Stepwise mutation of a nanobody against actin-related protein 2/3 complex subunit 3

Target sequence: MPAYHSTFLTEESADNRIVGNIVLLPIHSKFRGPAYTPEQEYDIVEEVLDLFRANSFFKNFDINGPADRLLIYGILFVSDCLSKLNKSVNYKEAVKVLNNLSLDSFSLPGDIGFPLNSYFQPPANRNEADLLRSYLQQFRQELADRLLSRIYAGDESTPSKYWLAFTKRRFMNTSL

Starting nanobody (VHH) sequence: EVQLVESGGGLVQAGGSLRLSCVASGILNEYALMAWYRQPPGNERDWVATIVRILTNYADSVKGRFTVSRDNAKNTLYLQMNSLEPEDTATYYCWDEYYKIWGQGTLVTVSS

The site on this eukaryotic Arp2/3 subunit includes helical residues (E46, D50, L51, R53, A54, R150, Y162, F166) and loop residues (M1 to T7, Y42, S160). Both chains are numbered sequentially, without an antibody scheme, and each has an R53. Mutations always refer to the binder. All structures and effects come from comparing computed models of the complex, and none is measured.

Step 1 makes Y98->R in CDR3, where the tyrosine rests against target Y162. Under this mutation, predicted affinity goes down sharply, and the starting design remains the current lead. No reliable binding mode emerges. Arginine probably replaces the aromatic contact poorly and adds positive charge near target R53.

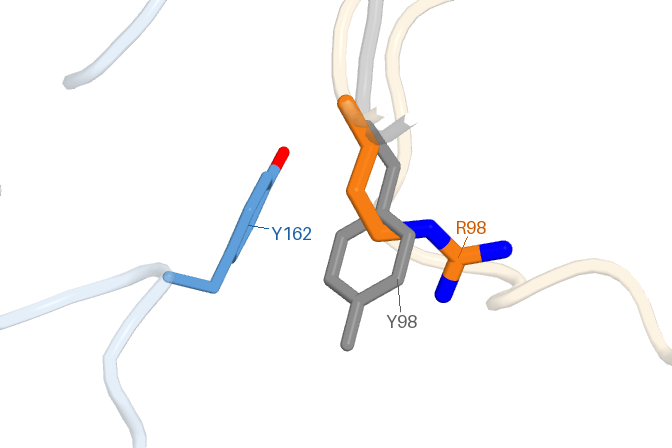
Y98->R overlaid on the earlier pose near target Y162, with the old side chain gray, the new one orange and target residues blue. In every panel, a dashed line is a polar contact in that particular model; the description keeps to bonds found in a majority of the models.

Step 2 combines Y31->L, V52->I, L55->Y and E97->I. The original residues contact target R150 and Y162 (Y31), D50 (V52), Y42 and L51 (L55), and R53 (E97, by a salt bridge). The variant is predicted to bind far worse and is dropped. Its placement is uncertain. Crowding in CDR2 or the missing salt bridge could contribute, but the four effects cannot be separated.

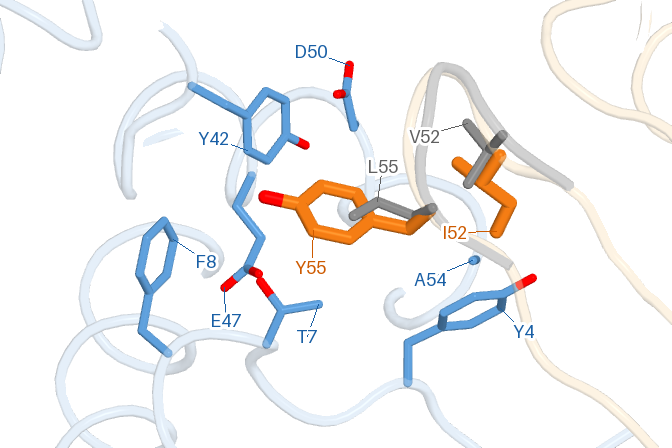
L55->Y and V52->I overlaid on the earlier pose near target Y42, E47 and D50.

Step 3 makes K100->N in CDR3, where the lysine lies close to the positive charge of target R53. The mutation is predicted to favor complex formation, and the variant becomes the current lead. N100 has no persistent target contact, so the gain probably comes from relieving repulsion.

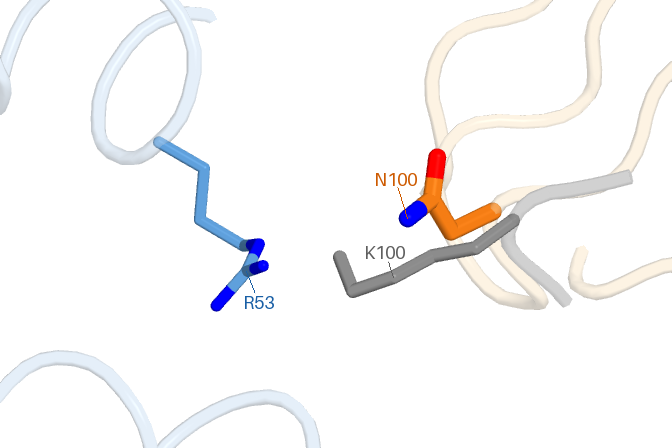
K100->N beside target R53.

Step 4 combines Y31->K, R53->K, L55->I and E97->Y. Binder R53 forms salt bridges with target E46 and D50, while Y31 touches target R150, L55 touches Y42 and L51, and E97 engages R53 and Y162. Following these mutations, the binder is expected to bind much more weakly, and the current lead stands. The model finds no dependable pose. Lysine near target R150 and disturbed salt bridges are plausible causes, neither isolated here.

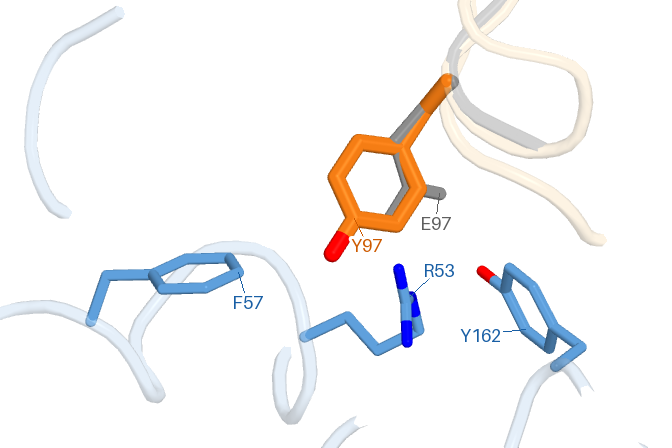
E97->Y overlaid on the earlier pose near target R53, F57 and Y162.

Step 5 makes R53->Y alone, replacing the CDR2 arginine that pairs with target E46 and D50 while lying near R150. With tyrosine introduced, predicted affinity falls steeply, and the mutation is discarded. The complex is no longer modelled with confidence. A neutral ring cannot form salt bridges, which evidently matter more than any repulsion from target R150.

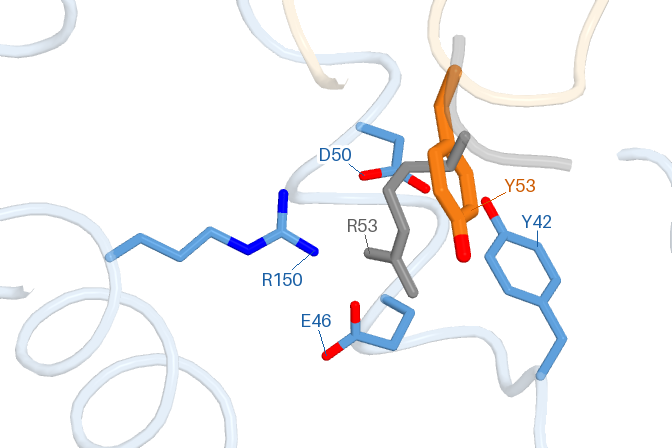
R53->Y among target Y42, E46, D50 and R150.

Step 6 makes L55->I, at the CDR2 leucine lying against target Y42 and L51. The computed effect on complex formation is negligible, and the current lead is retained. Isoleucine keeps both contacts and adds target T7, although binder E97 loses its packing against target R53. This patch appears to accept either aliphatic shape.

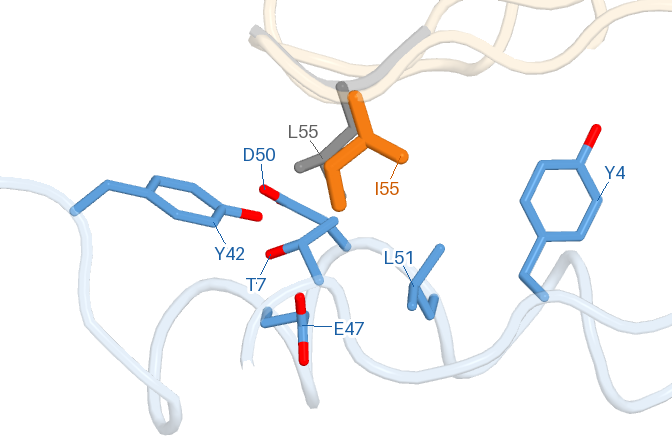
L55->I near target T7, Y42 and L51.

Step 7 combines N29->D, Y31->F, N57->Y and E97->L. N29 has no lasting contact, Y31 touches target R150, N57 touches Y4, and E97 engages R53 and Y162. Under these mutations, predicted affinity goes up, and all four enter the current lead.

Binder D29 now forms a salt bridge with target R53, and F31 keeps R150 while making a backbone hydrogen bond to the same R53. Binder Y57 spreads across target Y4, T7 and L51 and hydrogen bonds to the H5 backbone. L97 trades its polar interactions for packing on target R53, A54 and F57. The broader coverage may explain the gain, but no single mutation can be credited.

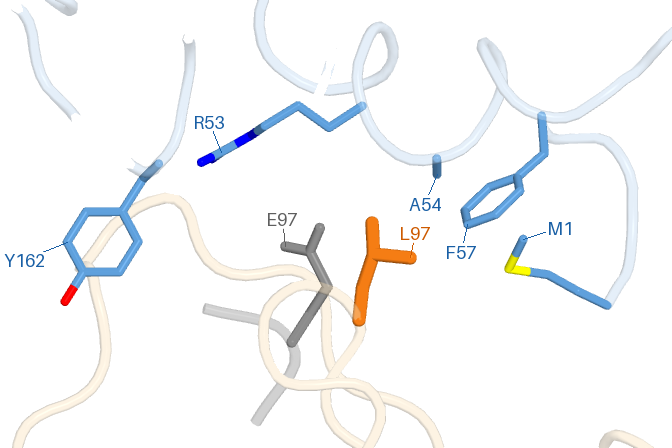
E97->L near target R53, A54, F57 and Y162.

Step 8 makes F31->M in CDR1, where phenylalanine contacts target R150 and, through a backbone hydrogen bond, R53. The variant shows neither gain nor loss in predicted binding and is not adopted. M31 makes no stable contact, but the loop finds other partners: binder E30 takes over from D29 in pairing with target R53, and both contact Y162. This rearrangement may compensate.

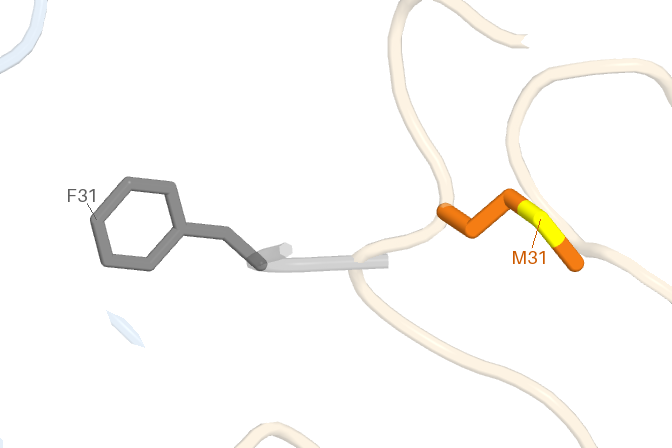
F31->M with the old binder overlaid on the new pose and no target residue close enough to draw.

Step 9 combines F31->E, L33->M, Y57->I and Y98->V. The outgoing residues touch target R53 and R150 (F31), Y4 (L33), Y4, H5, T7 and L51 (Y57), and Y162 and F166 (Y98). The set is predicted to disfavor complex formation strongly and is rejected. E31 pairs with target R53 as D29 lets go, and M33 shifts to R53 and A54. I57 retains only target Y4, and V98 loses its contacts. The reduced aromatic packing is a likely contributor.

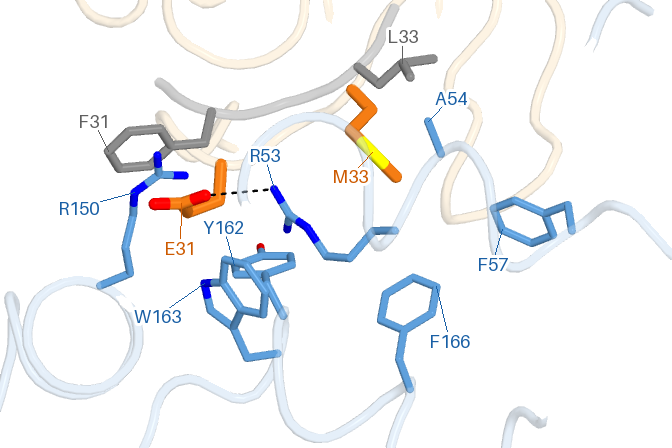
F31->E and L33->M near target R53, A54, R150 and Y162.

Step 10 makes L33->Y, at the CDR1 leucine touching target Y4. Following this mutation, the binder is expected to bind more weakly, so leucine stays. Y33 packs against target D50, R53 and A54 and hydrogen bonds to R53 and the D50 backbone, while binder Y57 loses target T7. Despite its added contacts, the larger ring may nudge neighboring residues out of place.

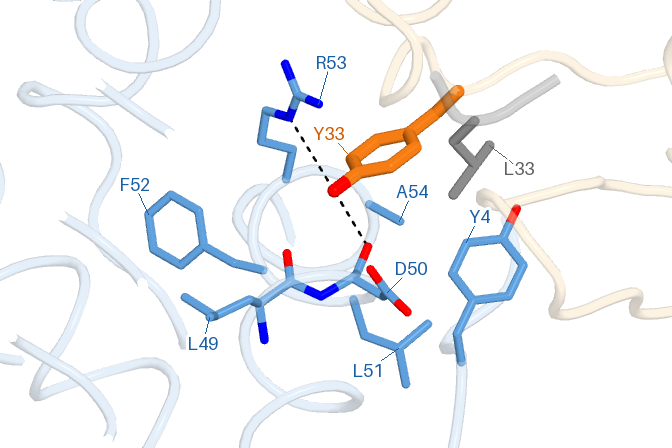
L33->Y near target Y4, D50, R53 and A54.

Step 11 combines V52->H, R53->K, Y98->W and Y99->A. Binder V52 and R53 engage target D50, with R53 also reaching E46, while Y98 lies against target Y162 and F166 and Y99 hydrogen bonds to Y162. With these introduced, predicted affinity falls sharply, and none is kept. No credible pose results. As in step 4, lysine may be a poor substitute for arginine, but the accompanying mutations obscure its role.

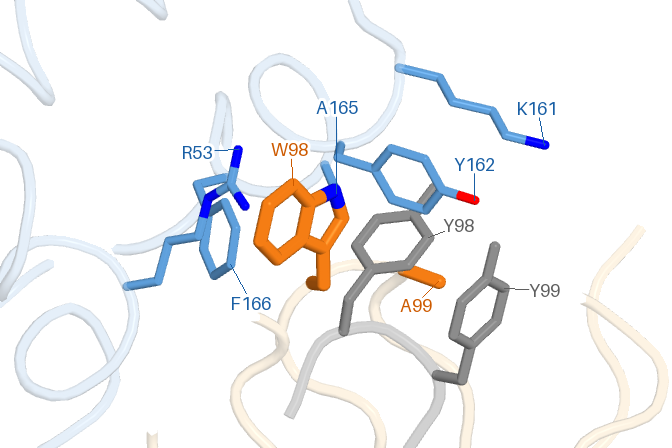
Y98->W and Y99->A near target R53, Y162 and F166.

Step 12 makes F31->L, again at the residue contacting target R53 and R150. The computed result is a loss in binding, and phenylalanine is retained. L31 keeps the backbone hydrogen bond but misses target R150, and binder Y57 loses target T7. Methionine also gives up R150 without penalty, so that contact alone does not explain the decline.

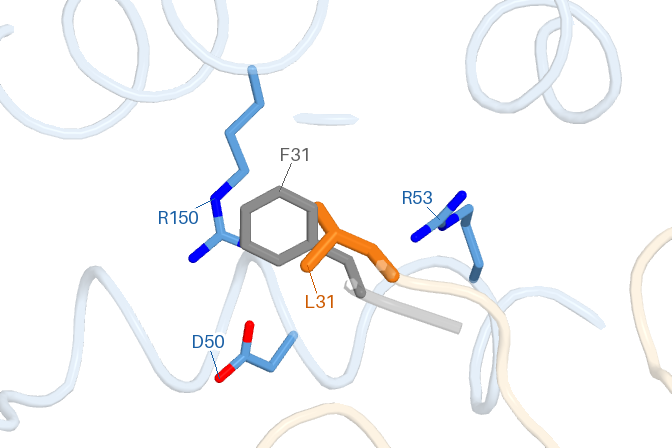
F31->L near target D50, R53 and R150.

Step 13 combines L33->M, Y57->H, L97->I and Y98->I. L33 and Y57 contact the target's N-terminal segment, L97 touches target R53, A54 and F57, and Y98 touches Y162 and F166. Under these mutations, predicted affinity goes down steeply, leaving the current lead in place. The binder cannot be positioned reliably. As in step 9, tyrosines 57 and 98 are both replaced, a possible shared cause.

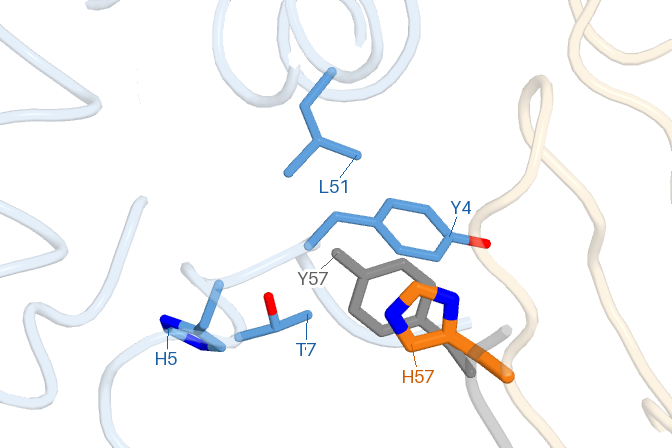
Y57->H near target Y4, H5, T7 and L51.

Step 14 combines R53->Y, L55->S, L97->F and Y99->W. The old residues engage target E46 and D50 (binder R53), Y42 and L51 (L55), R53, A54 and F57 (L97), and Y162 (Y99). The variant is predicted to bind far worse and is set aside. It yields no trustworthy complex. R53->Y has this effect by itself in step 5, so little can be inferred about the other three.

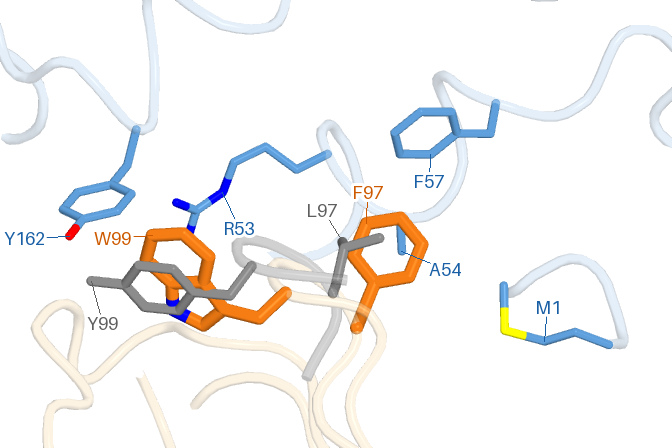
L97->F and Y99->W near target R53, F57 and Y162.

Step 15 makes L55->N, at the contact with target Y42 and L51. The mutation is predicted to disfavor complex formation and is not carried forward. N55 hydrogen bonds to target Y42 and touches T7 but loses L51, and the hydrogen bonds from binder Y57 and Y99 disappear. Since isoleucine is tolerated, this position probably needs nonpolar bulk.

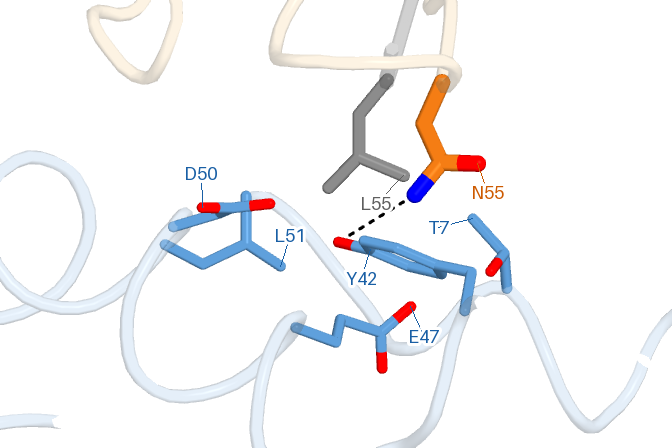
L55->N near target T7, Y42 and L51.

Step 16 makes L97->E, returning to the starting residue where leucine touches target R53, A54 and F57. Following this mutation, the binder is expected to bind much more strongly, and the variant becomes the current lead. E97 restores the salt bridge with target R53, and binder Y98 adds a backbone hydrogen bond to that arginine, while D29 and F31 release it. Pairing this charge from CDR3 appears preferable to covering it with leucine, suggesting that step 7 improves despite E97->L.

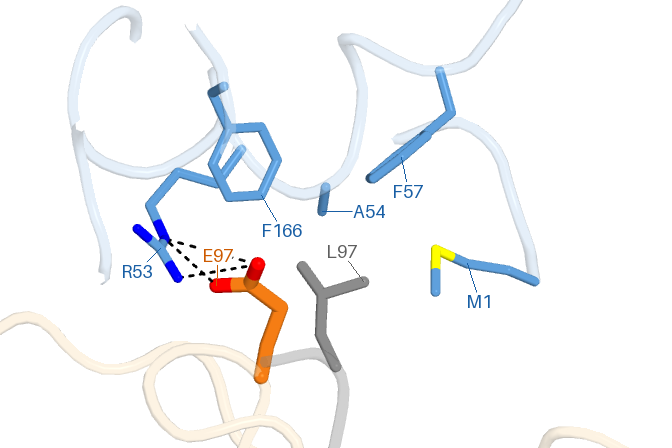
L97->E near target R53, A54 and F57.

Step 17 makes Y57->D in CDR2, where tyrosine covers target Y4, T7 and L51 and hydrogen bonds to the H5 backbone. With aspartate introduced, predicted affinity falls sharply, and tyrosine stays. No well-defined pose remains. Short, neutral asparagine supports a complex in the starting design, so placing a negative charge against this largely nonpolar patch probably adds to the cost of losing the ring.

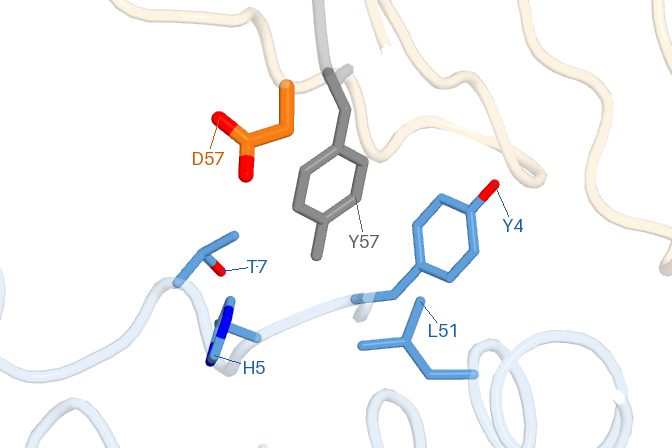
Y57->D near target Y4, H5, T7 and L51.

The best design overall comes from step 16 and carries N29->D, Y31->F, N57->Y and K100->N. It has a confidently modelled interface and is predicted to bind far better than the start.

Final sequence: EVQLVESGGGLVQAGGSLRLSCVASGILDEFALMAWYRQPPGNERDWVATIVRILTYYADSVKGRFTVSRDNAKNTLYLQMNSLEPEDTATYYCWDEYYNIWGQGTLVTVSS

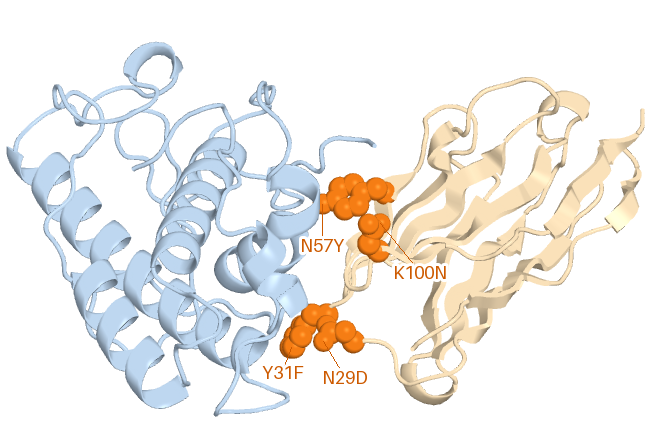
The final complex, with the target pale blue, the binder pale orange and side chains differing from the start as orange spheres.

For this target, the predictions favor two complementary charges: binder R53 against target E46 and D50, and binder E97 against target R53, with a neutral residue at binder position 100. Around these, they favor binder Y57 over target Y4, T7 and L51, binder Y98 against target Y162, and leucine or isoleucine at 55 against target Y42 and L51. Leucine suits binder position 33, and phenylalanine or methionine suits 31. The value of binder D29 is unresolved, as it is never tested alone and ends without a steady contact.

The predictions disfavor positive charge at binder positions 98 and 100, tyrosine at 33 or 53, leucine at 31 or 97, a small polar residue at 55 and an acid at 57. Added contacts alone do not ensure better predicted binding.